Researcher: The target is an ATP-binding protein from Actinomycetes. The site spans strands and loops where nonpolar side chains lie among charged ones, so a binder has to cover greasy surface while accommodating groups that prefer water.

The target sequence is MRASAAYDGSESIGEARAVASDFLARVHAESGAAVGPDLGLVLPLVVSELVTNVRKYAPGPYMLELELVHDGLEVSVWDSDPALPAVREHDPTRIGGHGLEIVTAVATSLRMRRESVGKRLTATLPLR

The starting minibinder is MSRDEFLRQAEVTAKLLRLMLGRRAEPGELDELDREIMALVEEFERARSDDEREAVGRELERLGRRWTRRARRRAAR

Predicted complex (target, then binder):
């Protein structure tokens, strides 16, 4: 189960939250007993923080992707800027000030990798 | 690289590049991009070995870098 949306960068963050809400409704319908009570609060928060990070540090088009996987729910944002901020632009002690500290507090993992266009930042959330 | 992952990367590559080019795309340019991506998808589907699939994956990376540079030049004008 997967959902995705592409944005030119001018849209409101509320559009990304709407995609997350619709996806979560689908997950509940198909996996109800396997979904924990906090996901409804955590997923929109993580989406907001990842999208805010991309809009601030990699302005331009981006794509949100949500995917139900074996060990949880993956939230990915693909940007259009190949620069690796954690290595070059950000002090590790300052990552928390950009919303990523909140993501790392609730996600089981947070990964970044370079892609064909830009970078992909992926958070994995526990389903329960 | 699995088939699902390749197709997903090709889809994201196409969507991001279309948005980067936007209204500044020259006539036929988006069709050119689509054809190049579809050719790689077809090449991936015809591949008979993991080595061949990896090579097509690297071609997708090169396509992405080439078109990103082209799109950024357009935006700078």
């Amino acid at each position: 189960m997967r959902a995705s949306a592409a944005y030119d960068g001018s849209e409101s963050i509320g559009e990304a939250r709407a995609v997350a809400s619709d996806f979560l409704a689908r997950v509940h319908a198909e996996s109800g007993a396997a979904v924990g009570p906090d996901l409804g609060l955590v997923l929109p928060l993580v989406v907001s923080e990842l999208v805010t990070n991309v809009r601030k540090y990699a302005p331009g088009p981006y794509m949100l992707e949500l995917e139900l996987v074996h060990d949880g729910l993956e939230v990915s944002v693909w940007d259009s800027d190949p620069a690796l901020p954690a290595v070059r632009e950000h002090d590790p002690t300052r990552i928390g000030g950009h919303g990523l500290e909140i993501v790392t507090a609730v996600a089981t993992s947070l990964r970044m990798r370079r892609e064909s266009v830009g970078k992909r930042l992926t958070a994995t959330l526990p389903l329960r | 690289m699995s088939r699902d992952e390749f197709l997903r990367q090709a889809e994201v590559t196409a969507k991001l590049l279309r948005l980067m080019l936007g209204r500044r795309a020259e006539p036929g340019e988006l069709d050119e991009l689509d054809r190049e991506i579809m050719a790689l998808v077809e090449e991936f589907e015809r591949a008979r070995s993991d080595d061949e699939r990896e090579a097509v994956g690297r071609e997708l990376e090169r396509l992405g870098r080439r078109w990103t540079r082209r799109a950024r030049r357009r935006a700078a004008r």

How do the two meet?

Modeller: Mostly through the binder's helix 1, with some contact from helix 3. All structures and binding outcomes here come from computed models of the complex, not from measurement. Each variant is compared with the best design so far, the reference.

Researcher: Binder L19, in helix 1, rests against target A6, Y7, D8 and P61. What does L19→K do?

Modeller: Predicted affinity decreases, and the model cannot place the binder with confidence. Lysine could in principle pair with target D8, but its charge probably suits the nonpolar part of this patch poorly.

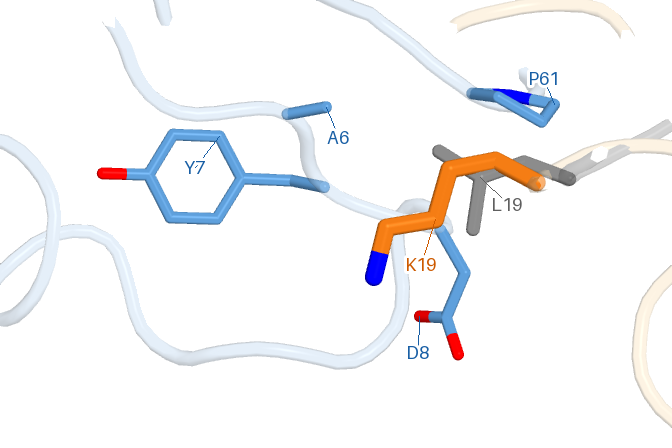
Binder L19→K, with the old side chain in gray, the new one in orange, and target A6, Y7, D8 and P61 in blue. These views use one predicted model apiece and draw its polar contacts as dashes; only those that persist from model to model count as bonds in the text.

Researcher: On the same helix, V12 touches target M63 and W78. How about V12→F?

Modeller: Computed binding goes down. No reliable arrangement emerges, so I can only infer that the ring is too bulky where the helix lies over those strand residues.

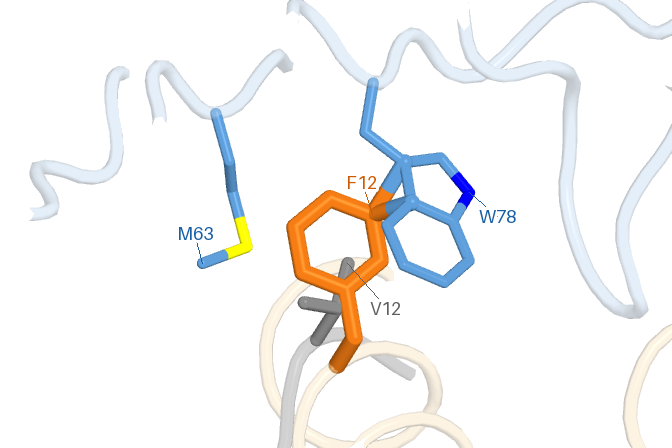
Binder V12→F beside target M63 and W78.

Researcher: Binder R65, in helix 3, only grazes target S116. What happens with R65→Q?

Modeller: Predicted affinity is about the same, and the swap is not kept. Glutamine grazes that serine too, suggesting that the positive charge contributes little in this design.

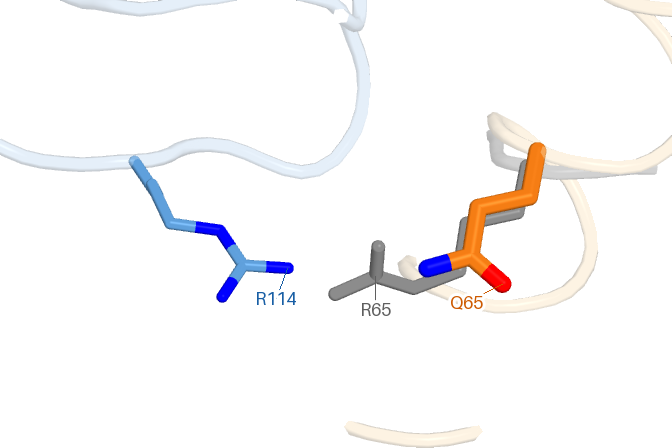
Binder R65→Q with target R114.

Researcher: What about L19→I, changing the shape of the binder leucine that meets target A6, Y7, D8 and P61?

Modeller: It is disfavored by the calculation. Isoleucine keeps target A6, D8 and P61 but loses Y7. It is just as greasy as leucine, yet branches nearer the backbone, which probably changes how well it covers the patch.

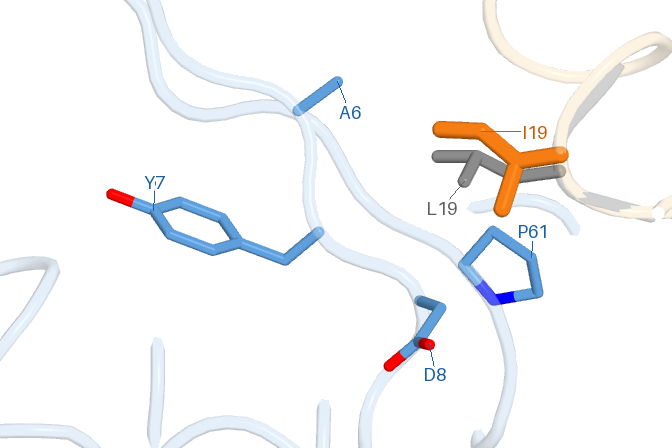
Binder L19→I against target A6, Y7, D8 and P61.

Researcher: In helix 1, binder L16 sits against target P61, Y62 and V117, and its neighbor L17 also touches that valine. How does L16→Y + L17→Q fare?

Modeller: Predicted affinity is far lower, with no dependable placement of the binder. Tyrosine may crowd the site, and glutamine may weaken a nonpolar contact, but this variant cannot separate the two effects.

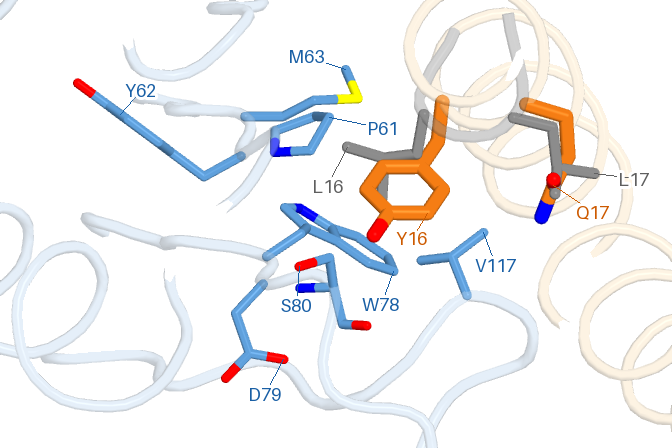
Binder L16→Y + L17→Q near target P61, Y62, W78 and V117.

Researcher: And L19→Y, putting a ring where the binder's leucine touches target A6, Y7, D8 and P61?

Modeller: That variant is inferior by the score. The modelled complex is too uncertain to read contacts from, though a long, rigid side chain with a polar tip may fit poorly in leucine's place.

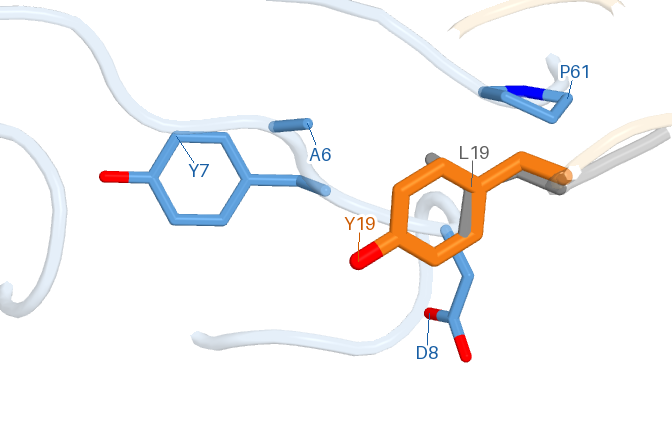
Binder L19→Y beside target A6, Y7, D8 and P61.

Researcher: L16→V shortens the binder side chain lying on target P61, Y62 and V117. What follows?

Modeller: Computed binding goes down sharply, and the binder's position becomes uncertain. Valine probably cannot span those target residues as leucine does, and it is also less comfortable in a helix.

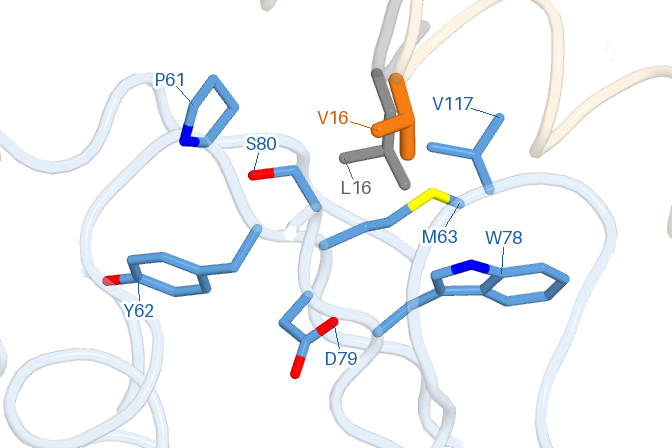
Binder L16→V among target P61, Y62, W78 and V117.

Researcher: Binder R8, in helix 1, forms salt bridges with target E65 and E67, while lying near the positive target residues R2 and R120. What does R8→I give?

Modeller: Essentially unchanged predicted affinity, so arginine stays. Isoleucine leans on target R2, and binder K15 gains contact with target M63. Losing the salt bridges may be offset by relief from like-charge repulsion.

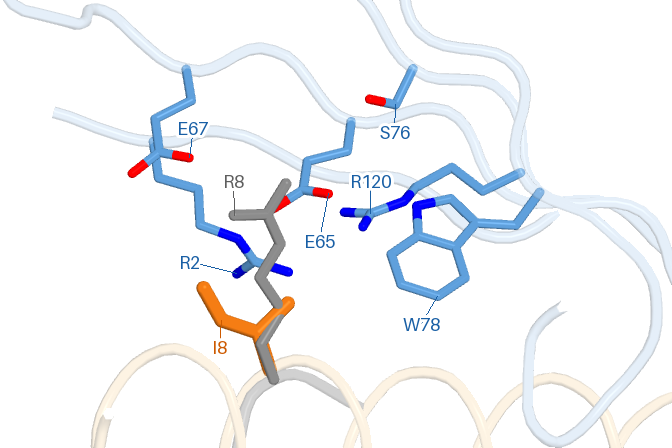
Binder R8→I with target R2, E65, E67 and R120.

Researcher: And R8→W, replacing that same salt-bridging arginine with a large aromatic group?

Modeller: Computed binding holds about level, and the starting design remains the reference. Tryptophan contacts target R2, S4, M63 and E65, with a hydrogen bond to E65, while binder L16 picks up target W78. The position appears tolerant, and the new contacts may merely compensate for the old ones.

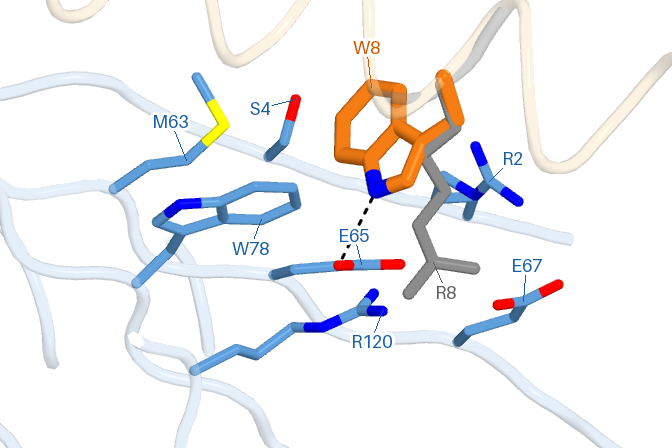
Binder R8→W near target R2, S4, M63 and E65.

Researcher: L16→I keeps the volume of the binder leucine touching target P61, Y62 and V117. How does it compare?

Modeller: Predicted affinity is lower, though the drop is smaller than with valine. There is no trustworthy bound geometry. Isoleucine's extra carbon may help relative to valine, while the branch next to the backbone, which both share, seems unsuitable.

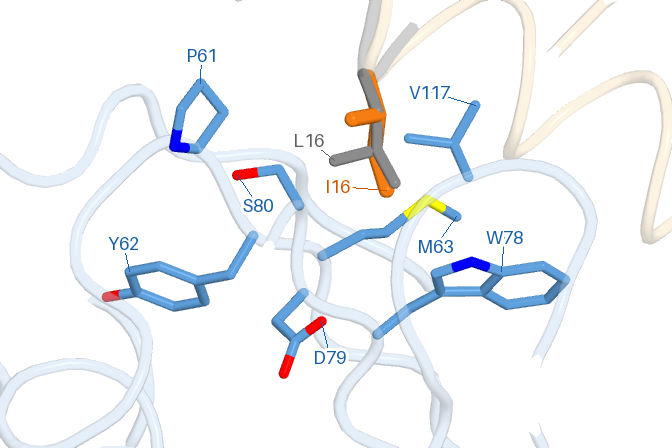
Binder L16→I beside target P61, Y62, W78 and V117.

Researcher: Binder M1 lies in the loop at the start of the chain and has no consistent contact with the target. What about M1→V?

Modeller: Predicted affinity increases, making this the new reference. Valine has no consistent contact either, and binder Q9 loses its hydrogen bond to target E115. The contacts do not explain the gain.

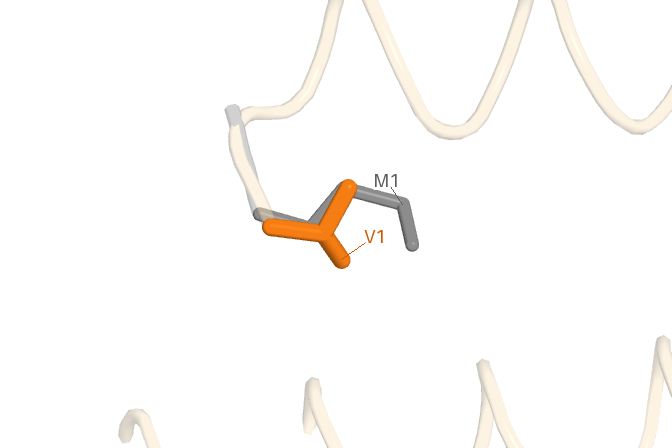
Binder M1→V, with no target residue near enough to draw.

Researcher: Binder E5, in helix 1, makes a salt bridge with target R120, and binder G64, in helix 3, brushes target S116 and V117. With V1 carried forward, what does E5→N + G64→E do?

Modeller: The pair is strongly disfavored by the calculation, which finds no convincing way to seat the binder. Asparagine removes the charge needed for the salt bridge, and glutamate adds bulk and charge beside a target loop. Either or both could be responsible.

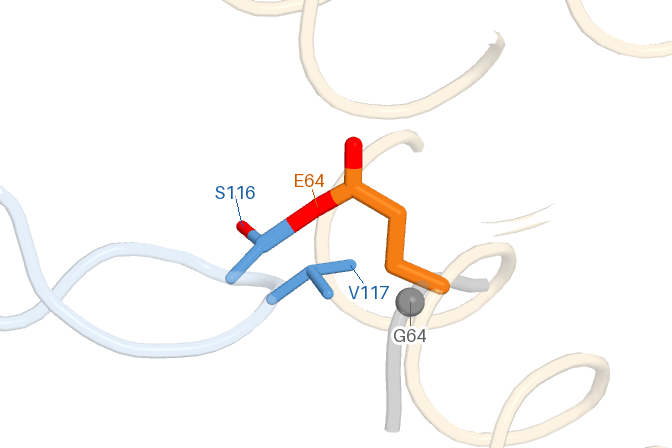
Binder G64→E next to target S116 and V117.

Researcher: What about V12→E, at the binder valine resting on target M63 and W78?

Modeller: Predicted affinity decreases greatly, and the docking is uncertain. A carboxylate pressed against methionine and tryptophan would probably give up its surrounding water for little in return.

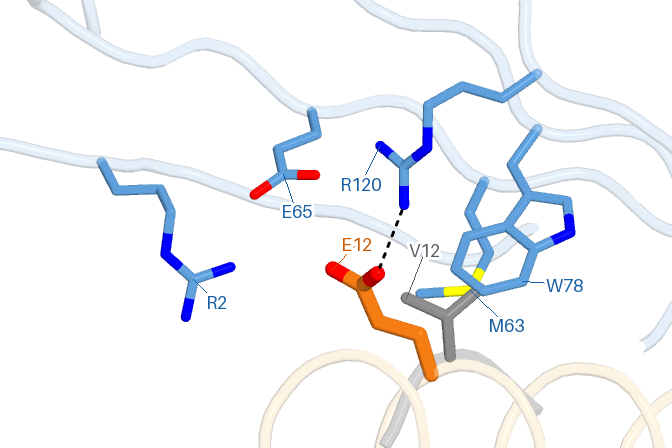
Binder V12→E with target M63, E65 and W78.

Researcher: Binder E61, in helix 3, makes only glancing contact with target S116. How does E61→L fare?

Modeller: Computed binding goes up, and the swap joins V1 in the reference. Leucine lies against target E115 and S116. That serine also gains contact with binder T13 and a hydrogen bond from the backbone of binder L60. An uncharged side chain plausibly settles against this loop more easily than a glutamate approaching another glutamate.

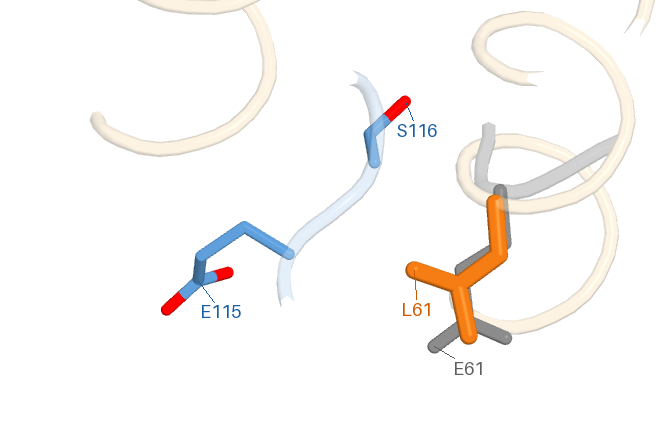
Binder E61→L beside target E115 and S116.

Researcher: Binder V12 touches target M63 and W78, and binder L61 now touches target E115 and S116. What comes of V12→A + L61→F?

Modeller: Predicted affinity is higher, so both swaps enter the reference. Alanine retains valine's partners, while phenylalanine keeps leucine's and adds target R114. Binder D4 gains a salt bridge with target R2, although it also nears the like charge of target E67. Binder K15 reaches target A6, and binder R8 loses a contact with target W78. Alanine may let helix 1 sit closer while the ring covers more of the loop, but neither swap can be credited alone.

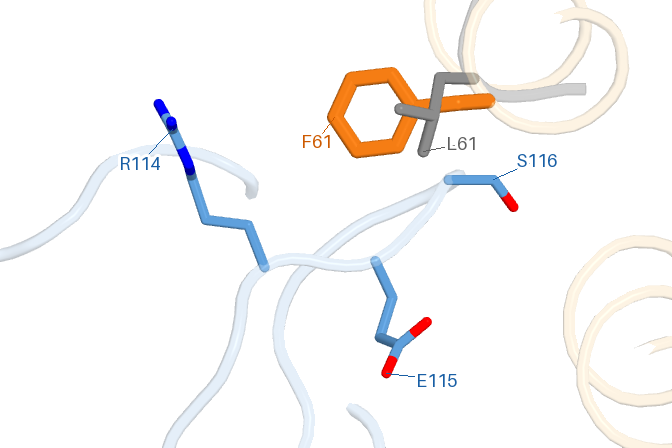
Binder L61→F against target R114, E115 and S116.

Researcher: In this reference, binder L19 still covers target A6, Y7, D8 and P61. What is the effect of L19→A?

Modeller: Computed binding goes down. Alanine reaches only target P61. Binder K15 gains a hydrogen bond to target S4, but binder Q9 and L16 both lose contact with target W78. Taken with lysine, isoleucine and tyrosine, this suggests that the patch prefers leucine's combination of reach, shape and nonpolar character.

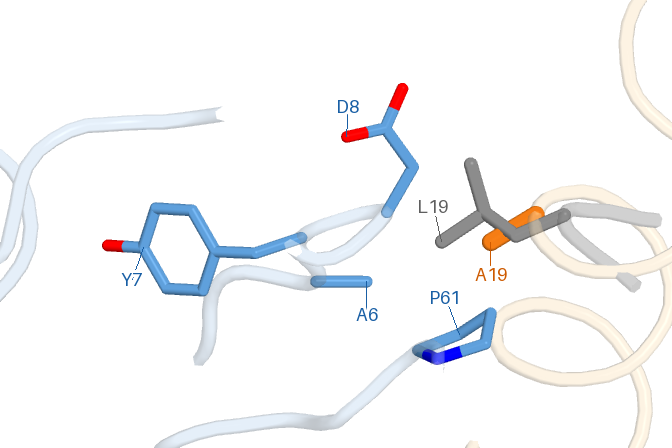
Binder L19→A with target A6, Y7, D8 and P61.

Researcher: Binder K15, in helix 1, leans on target A6. And K15→S?

Modeller: Predicted affinity hardly moves, and the reference keeps lysine. Serine just skims target A6 and M63, so the lysine contact seems dispensable.

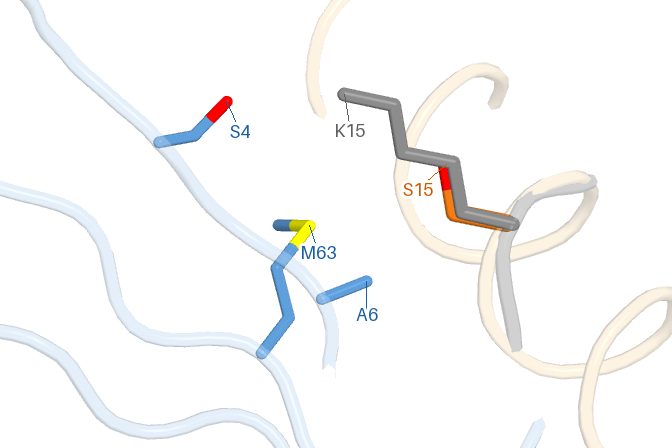
Binder K15→S near target S4, A6 and M63.

Researcher: Binder A12 sits on target M63 and W78. What does A12→F do in this background?

Modeller: It is far inferior by the score. The ring touches target M63, E65 and W78. Binder K15 and L16 gain target M63, and binder T68 gains target P82. However, binder R8, Q9 and K15 lose their packing against target R2, W78 and A6, respectively. The bulk probably shifts helix 1, consistent with the earlier V12→F result, so added contacts need not mean a better fit.

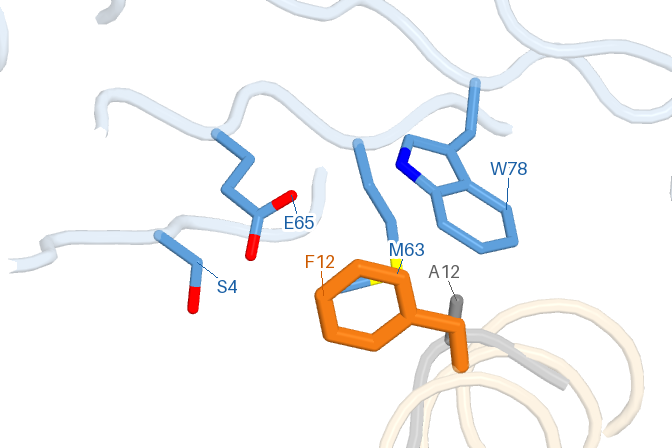
Binder A12→F beside target S4, M63, E65 and W78.

Researcher: Binder L16 contacts target P61, Y62, W78 and V117 in the reference. What about L16→P?

Modeller: Predicted affinity is much lower, and no well-defined complex emerges. Proline lacks both leucine's reach and the backbone hydrogen that a helix uses for hydrogen bonding, so it probably disturbs packing and helix together.

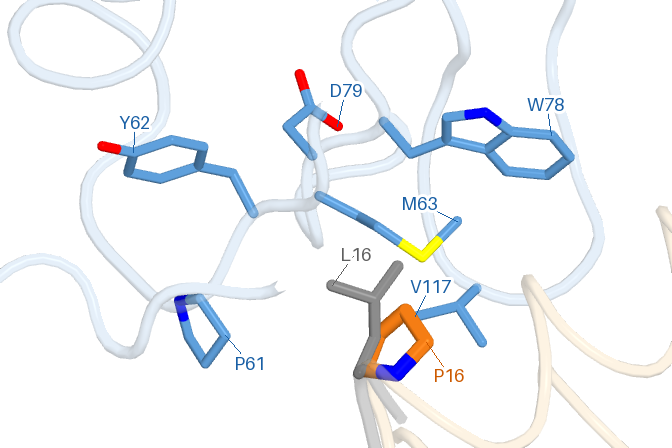
Binder L16→P among target P61, Y62, W78 and V117.

Researcher: Which design comes out best overall?

Modeller: The one carrying M1→V + V12→A + E61→F, with far higher predicted affinity than the start and a confidently modelled interface.

Its sequence is VSRDEFLRQAEATAKLLRLMLGRRAEPGELDELDREIMALVEEFERARSDDEREAVGRELFRLGRRWTRRARRRAAR

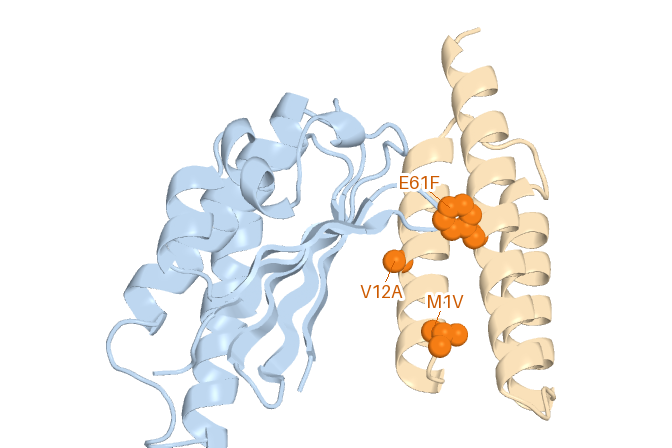
The whole final complex, with the target in pale blue, the binder in pale orange, and side chains that differ from the start as orange spheres.

Researcher: What does this target want from a binder?

Modeller: The predictions favor a closely fitted nonpolar face on helix 1. That means leucine at binder position 16, against target P61, Y62, W78 and V117, and leucine at binder position 19, against target A6, Y7, D8 and P61. Binder position 12 suits a small nonpolar residue over target M63 and W78. In helix 3, position 61 favors leucine over glutamate against the target loop around S116, and the best design has phenylalanine there together with A12.

Around this core, binder L17 touches target V117, and binder M20 touches target P61 and S80. Binder D4 and E5 pair with target R2 and R120, and binder R65 and R72 form hydrogen bonds to the target backbone, though none of these contacts is individually shown to be necessary. Binder positions 8, 15 and 65 tolerate the swaps examined.

The calculations disfavor a large ring or negative charge at binder position 12, valine, isoleucine or proline at 16, and every replacement examined at 19. At those positions, a side chain apparently needs the fitting size and shape as well as nonpolar character.